# Nanobody mutations at the surface of a RusA family endodeoxyribonuclease

## The starting design

The target is a RusA family crossover junction endodeoxyribonuclease from Bacillota, possibly one domain of the full protein. The binder is a 121-residue nanobody, and both chains are numbered sequentially, without an antibody numbering scheme. Every structure and outcome here is a computed prediction, and no binding measurements are involved.

Target sequence: MRNSFFIAMRVPTATHQEHKVSVVHGKPRFYEPPEVKDARQSYMAHLSKYAPREPWQGPIRLEVKFLYRDESLLTEWAWKTTKPDTDNMIKLLKDCMTRTGFWKDDCQVVSEQVEKFYSRDHEGVYIVVRTLA

Starting nanobody: QVQLQESGGGLVQAGGSLRLSCAASGRIDDAYIMGWYRQAPGKERELVATITSDGLTTYADSVRGRFTIARDNAKNTVYLQMNSLNPEDTAVYYCNAKDLGADRLGEGHYWGQGTQVTVSS

Computed backbone of the complex, before any changes:
């Protein structure tokens, strides 16, 4: 099985690795930055439209392209070589794909490719999910 | 392979309206972004409007509020409703289908042959 789709959304620049810590009544508290919470909500809404009826149960290849819009580009696209890091970006996406029912556990993703770009015309996330067995 | 055919262009007076259609033959799935670009003589091709498979749209600032893009996935057809036309809208209008997941960005793009829109004053 191969399922590919594009979700048009603002691509998050903050990740869940950016914890905030505050002190409440003398005890430390960890909380998720608002930008990460907003990104999670966007992912959940978009991904729910494309999740399979039943979670995929075999080994999975995941391919992801993150597109950040930059209307000032002289070319159609350019590599994005600035924060956030791809490992941080993909972790939030995979959490949301698990919660929306693409698979039972993200350990099923045995192969992945993650790229990030500036795009002149488009902003969002391109996703391919396919089976390897 | 995707083949795109535009129709609906022509000559119209300023203030008038036209509706462009783009029929796709071949497989269009959820990975494709559909859109309209235009190119006036001596100018670079510019983005006019885009639409995703689930109906999210974008518009160039120069056409916002005047043009509407729509997509009928069952008919494999994309429309551009153009209202309040002015002479600066004169251009060849191209339908575009992009699979942004091709191995390299810039691949998997399909274009129609274009349809002329001419707005007279």
């Amino acid at each position: 099985m191969r399922n590919s789709f594009f979700i048009a959304m603002r691509v998050p620049t903050a990740t869940h690795q950016e914890h905030k810590v505050s002190v409440v009544h003398g005890k430390p508290r960890f909380y998720e930055p608002p930008e990460v919470k907003d990104a999670r909500q966007s992912y959940m809404a978009h991904l729910s439209k494309y999740a399979p009826r039943e979670p995929w149960q075999g080994p999975i290849r995941l391919e992801v392209k993150f597109l950040y819009r930059d209307e000032s580009l002289l070319t159609e696209w350019a590599w994005k070589t600035t924060k956030p890091d791809t490992d941080n970006m993909i972790k939030l996406l995979k959490d949301c794909m698990t919660r929306t029912g693409f698979w039972k556990d993200d350990c099923q993703v045995v192969s992945e490719q993650v790229e990030k770009f500036y795009s002149r015309d488009h902003e969002g996330v391109y996703i391919v999910v396919r089976t390897l067995a | 392979q995707v083949q795109l055919q535009e129709s609906g262009g022509g000559l119209v007076q300023a203030g008038g309206s036209l509706r462009l259609s783009c029929a796709a033959s071949g497989r269009i799935d959820d990975a494709y972004i559909m859109g309209w670009y235009r190119q006036a003589p001596g100018k670079e091709r510019e983005l006019v409007a885009t639409i995703t498979s689930d109906g999210l749209t974008t518009y160039a600032d120069s056409v916002r509020g005047r043009f509407t893009i729509a997509r009928d996935n069952a008919k494999n057809t994309v429309y551009l409703q153009m209202n309040s036309l002015n002479p600066e809208d004169t251009a060849v209008y191209y339908c575009n289908a992009k699979d942004l997941g091709a191995d390299r960005l810039g691949e998997g793009h399909y274009w129609g042959q274009g349809t002329q829109v001419t707005v007279s004053s």

The nanobody sits against several target strands and an adjoining helix. In CDR1, D30 packs on target F5 and Y50 and forms a backbone-to-backbone hydrogen bond with target F6, while A31 and I33 lie along the same strand. CDR2 reaches the helix, with a salt bridge from D54 to target K49. In CDR3, K98 pairs with target E76, and L100 and L105 cover a hydrophobic surface made of target F6, L67, W77 and F117. Framework residues Y37 and L47 meet target D121.

Mutations are always in the nanobody. Each design is built on, and compared with, the best one so far, called the current lead.

## CDR2 and CDR3 at the helix and aromatic surface

S53L/L105N is predicted to be strongly deleterious, and no reliable binding pose emerges. In the starting design, S53 hydrogen-bonds to target Y50 and L105 packs on target L67, W77 and F117. Losing a hydroxyl at one site and placing a polar amide on a hydrophobic patch at the other could each contribute.

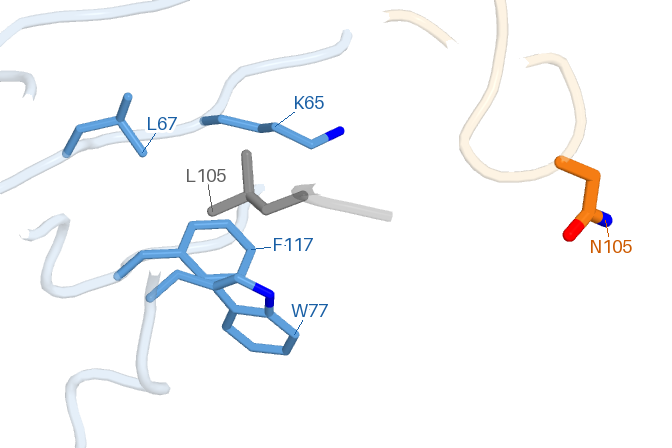
L105N laid onto the earlier pose near target K65, L67, W77 and F117, with the old side chain gray, the new one orange and target residues blue. In every panel, a dashed line is a polar contact in that particular model; some don't hold up in repeat predictions, and the text doesn't count them.

T52I/H109W comes out ahead in the prediction and becomes the current lead. T52 in CDR2 packed only on target F6, whereas isoleucine also reaches target I7 and A8. In CDR3, H109 merely grazed target E76, while tryptophan packs on both E76 and W77. Both mutations plausibly bury more nonpolar surface, but their contributions cannot be separated.

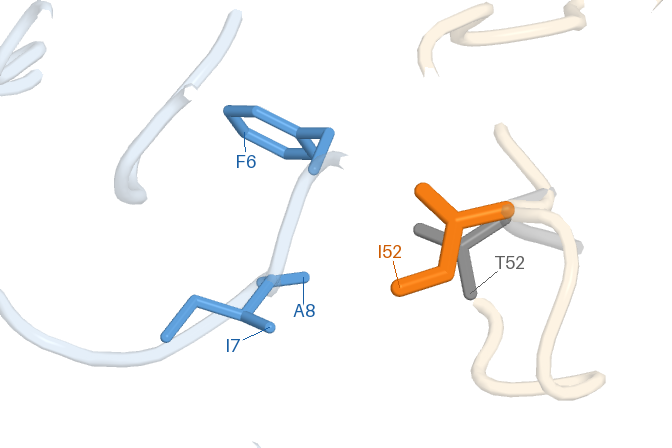
T52I beside target F6, I7 and A8.

## Around the target F6 strand

A31S is predicted to be neutral, and the current lead stays. Alanine in this CDR1 position packs on target S4, F5 and Y126, and serine retains only Y126. A small polar residue therefore seems acceptable despite the reduced packing.

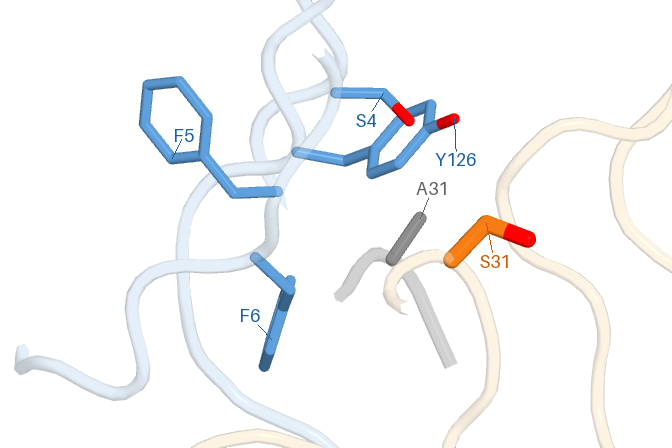
A31S with target S4, F5, F6 and Y126.

The CDR3 pair K98L/L100N is inferior by the score. The nanobody adopts a different pose, in which residue 98 exchanges its hydrogen bond and packing with target H122 for packing on target F117. Residue 100 leaves target F6, L67 and Y126, loses its backbone bond to target K65, and hydrogen-bonds to target E63 and Q113. These new contacts apparently do not compensate for the original arrangement.

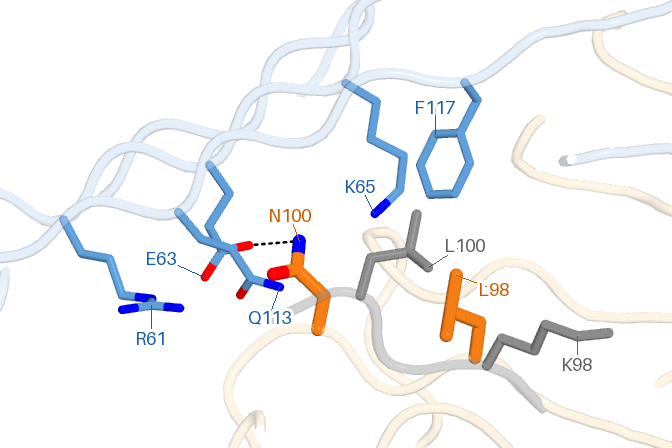
K98L/L100N, with the old binder laid onto the new pose, near target E63, K65, Q113 and F117.

I33V comes out behind in the prediction. Valine, one carbon shorter, still packs on target F6 but no longer on target H122. Nanobody K98 gains a salt bridge to target D121, while L100 loses its backbone bond to target K65. The reach of isoleucine across both rings probably matters.

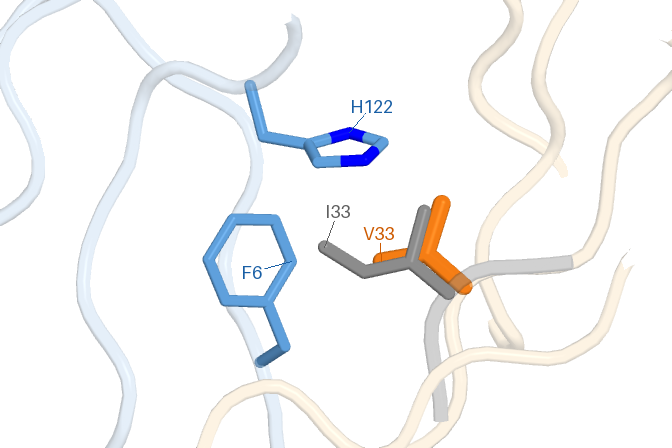
I33V next to target F6 and H122.

I33L is predicted to be severely damaging, and the complex cannot be modelled with confidence. Leucine has the same size and hydrophobicity as isoleucine but branches farther from the backbone. Together with the valine result, this suggests that the space by target F6 and H122 selects for shape as well as length.

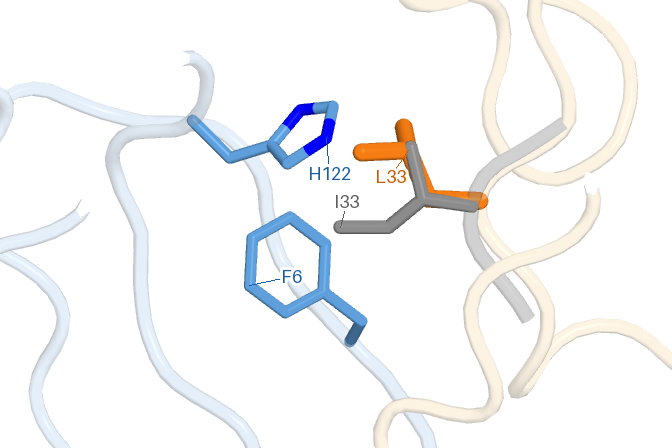
I33L laid onto the earlier pose by target F6 and H122.

## CDR3 at target W77 and CDR1 at target S4

D103L is superior by the score and is carried forward. The CDR3 aspartate had no stable target contact, whereas leucine packs on target W77 and F117 and forms a backbone hydrogen bond to W77. Nanobody R104 now also packs on that tryptophan, and K98 forms salt bridges with target E76 and D121. In exchange, L105 stops packing on target W77, and L100 and A102 lose backbone bonds to target K65. Replacing a charge with a hydrophobic side chain probably lets the loop settle better on these aromatic rings.

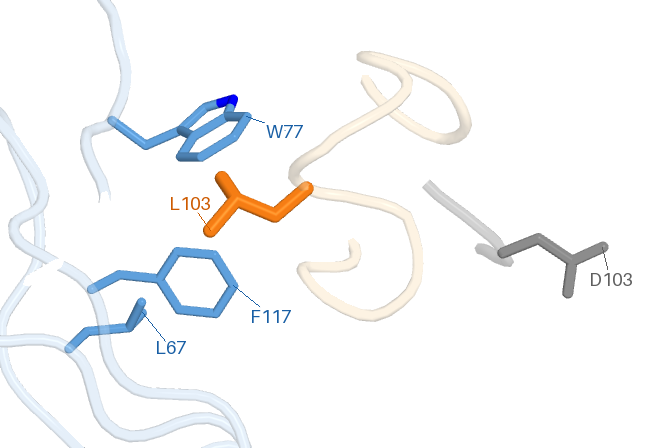
D103L, with the old binder laid onto the new pose, near target L67, W77 and F117.

A31V falls far behind in the prediction. Valine packs on target S4 and Y126 just as alanine does, but neighboring D30 loses its packing on target F5 and Y50 and its backbone bond to target F6. Hydrogen bonds gained by D54 and L100 do not offset this. Since serine was tolerated, the likely problem is branched bulk pushing CDR1 off the strand.

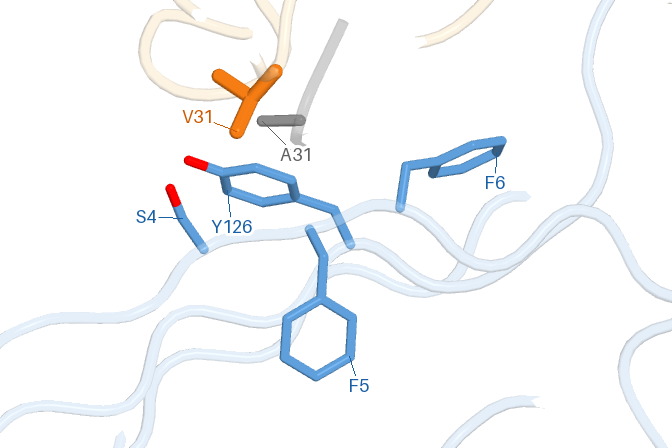
A31V among target S4, F5, F6 and Y126.

## Paired mutations across the three loops

For I33Y/S53A, the predicted effect is highly deleterious, with no dependable pose. Tyrosine puts a large ring where I33 fits against target F6 and H122, and alanine removes the hydroxyl that bonds to target Y50. The earlier sensitivity of position 33 makes tyrosine a suspect, though it is not tested alone.

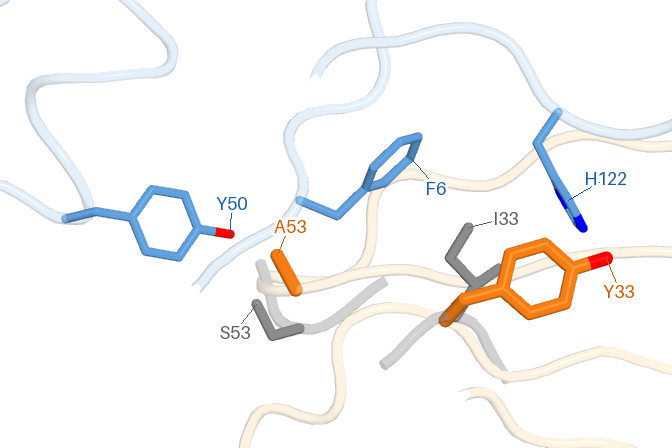
I33Y/S53A laid onto the earlier pose, with target F6, Y50 and H122.

G101V/L103I is far inferior by the score and also lacks a credible pose. G101 lay at the edge of target K65 and Y126, while L103 packed on target W77 and F117. Both replacements branch close to the backbone, which may restrict the conformation that CDR3 needs.

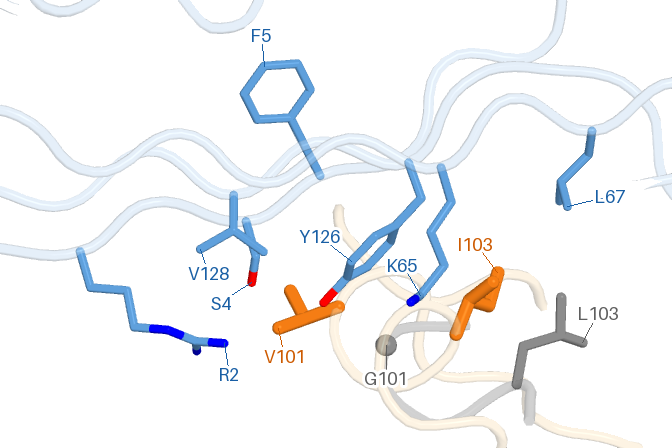
G101V/L103I laid onto the earlier pose, near target S4, K65, L67 and Y126.

D54Y/L103A is predicted to be very damaging, leaving the binding mode unresolved. Tyrosine cannot reproduce the salt bridge from D54 to target K49, and alanine offers much less surface to target W77 and F117 than leucine. Either loss could be responsible.

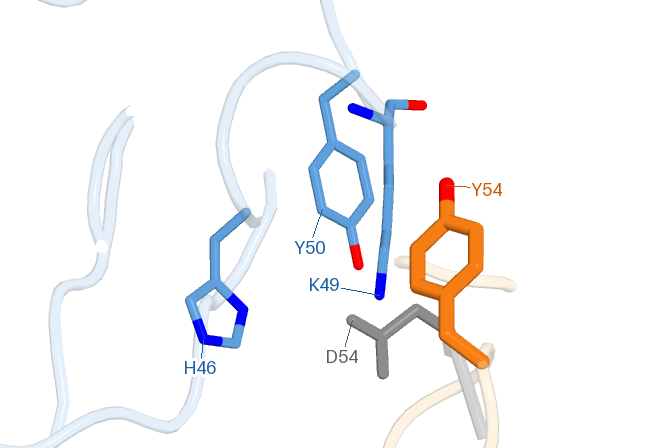
D54Y laid onto the earlier pose beside target H46, K49 and Y50.

D30A/D99L ends up far behind in the prediction, without a trustworthy model of the complex. Alanine shortens the CDR1 side chain that lay on target F5 and Y50. D99 in CDR3 only brushed target Y126, so its contacts say little about the effect of leucine, and the two effects cannot be told apart.

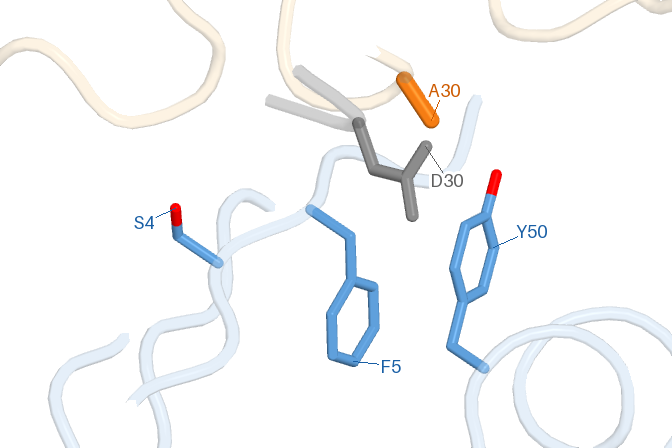
D30A laid onto the earlier pose near target S4, F5 and Y50.

## Near target H122 and Y126

I33S/L100Y is markedly inferior by the score. Tyrosine keeps the packing of L100 on target F6, L67 and Y126, adds packing and a hydrogen bond with target H122, and makes a backbone bond to target K65. Serine, however, loses target F6 and hardly reaches H122. CDR2 also loses contacts with target I7, K49 and Y50, although D29 gains a bond to target S4. A richer set of contacts at one position can thus accompany a poorer interface overall.

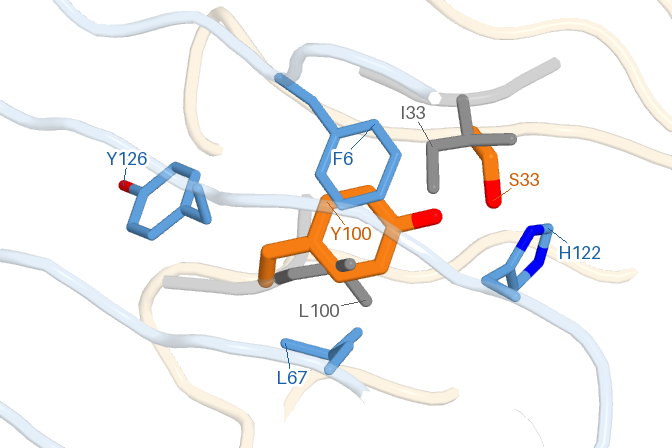
I33S/L100Y with target F6, L67, H122 and Y126.

T50W in CDR2 is predicted to be deleterious. Threonine made only slight contact with target H122, while tryptophan packs on target A8 and H122 and hydrogen-bonds to the backbone of target D121. These added contacts do not explain the decline, though the large ring may be hard to accommodate.

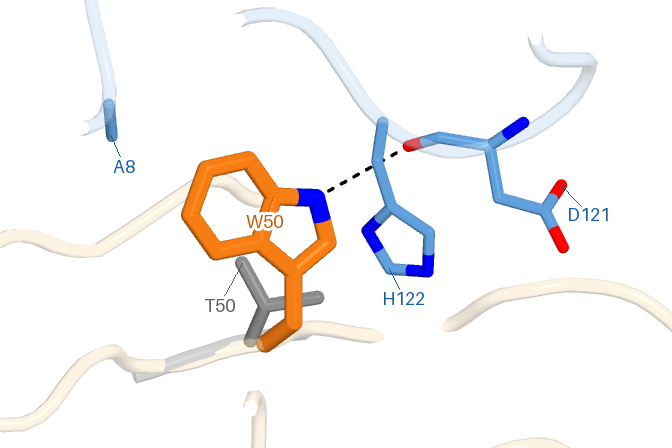
T50W near target A8, D121 and H122.

G101D comes out behind the current lead in the prediction. Where glycine had little contact, aspartate forms a salt bridge with target R2, a backbone bond to target K65, and a hydrogen bond and packing with target Y126. Other CDR3 residues also gain contacts, but D30 loses those with target F5, F6 and Y50. As with A31V, disturbing CDR1 seems to outweigh gains elsewhere.

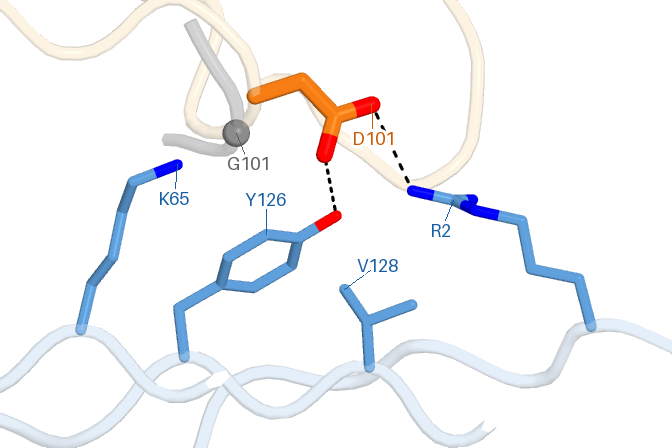
G101D with target R2, K65, Y126 and V128.

I33Y/D99E is predicted to be strongly damaging and yields no convincing pose. Glutamate preserves the charge of D99 at the margin of target Y126, while tyrosine again replaces the isoleucine against target F6 and H122. Crowding at position 33 is a plausible cause, but the longer acid may also contribute.

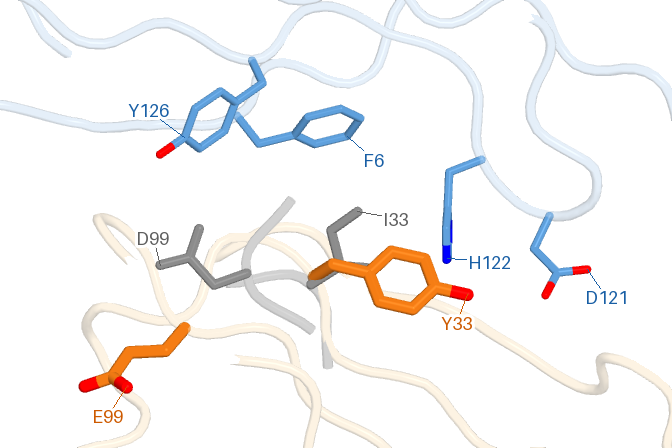
I33Y/D99E laid onto the earlier pose, with target F6, D121, H122 and Y126.

## The edges of the interface

W109G is greatly inferior by the score. The tryptophan packed on target E76, and glycine makes no lasting contact. The pose shifts, and despite new contacts from D54, K98 and L105, distant D30 again separates from target F5, F6 and Y50. W109 may therefore support CDR3 and the orientation of the whole nanobody, in addition to touching the target.

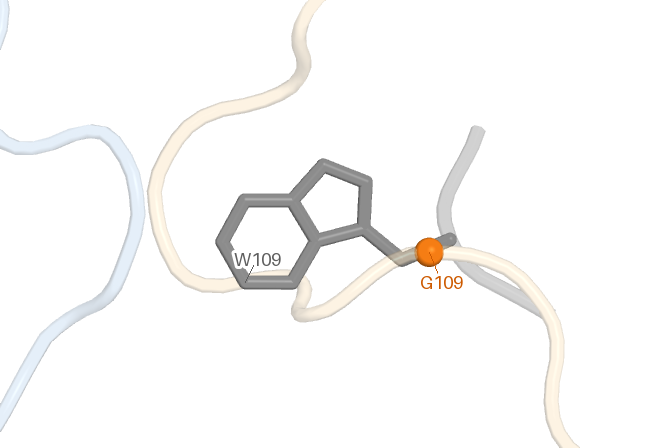
W109G, with the old binder laid onto the new pose and no target residue close enough to be drawn.

D29T/L56T is predicted to be beneficial and becomes the current lead. In CDR1, residue 29 goes from grazing target S4 to having no persistent contact, and in CDR2, T56 packs on target A8 as leucine did. D54 gains a hydrogen bond to target H46, while A31 loses its packing on target Y126. These small changes do not clearly explain the gain or assign it to either mutation.

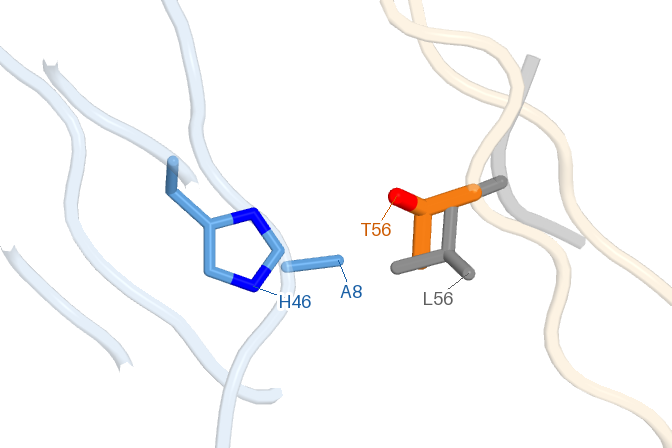
L56T near target A8 and H46.

## The resulting interface

The best design carries D29T/T52I/L56T/D103L/H109W. It is far superior to the starting design by the score, and its interface is predicted with confidence. In this model, nanobody R104 packs on target W77, W79 and F117 and forms a salt bridge with target E115.

Final nanobody: QVQLQESGGGLVQAGGSLRLSCAASGRITDAYIMGWYRQAPGKERELVATIISDGTTTYADSVRGRFTIARDNAKNTVYLQMNSLNPEDTAVYYCNAKDLGALRLGEGWYWGQGTQVTVSS

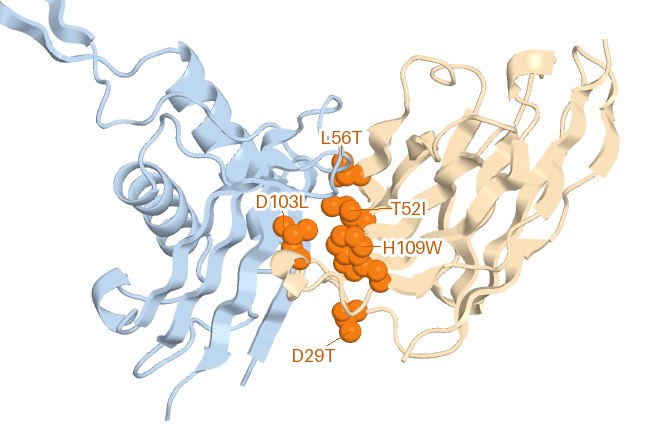
The final complex, with the target pale blue, the binder pale orange and side chains that differ from the start as orange spheres.

## What the predictions favor

The predictions favor close hydrophobic packing on two target surfaces. Around target F6, this comes from nanobody I33, I52 and L100, with isoleucine preferred at 33 over both valine and leucine. At target W77 and F117, they favor leucine at 103, with tryptophan at 109 resting on nearby target E76.

The preferred designs also keep nanobody D30 against target F5 and Y50, with its backbone bonded to target F6. They retain complementary charges, with D54 facing target K49 and K98 facing target E76 and D121, although none of these three nanobody residues is mutated alone.

Position 31 is best kept small, as alanine or serine, and glycine is the best residue tried at 101. The predictions argue against tryptophan at 50, removal of the side chain at 109, and mutations that add local contacts while pulling CDR1 away from the target strand.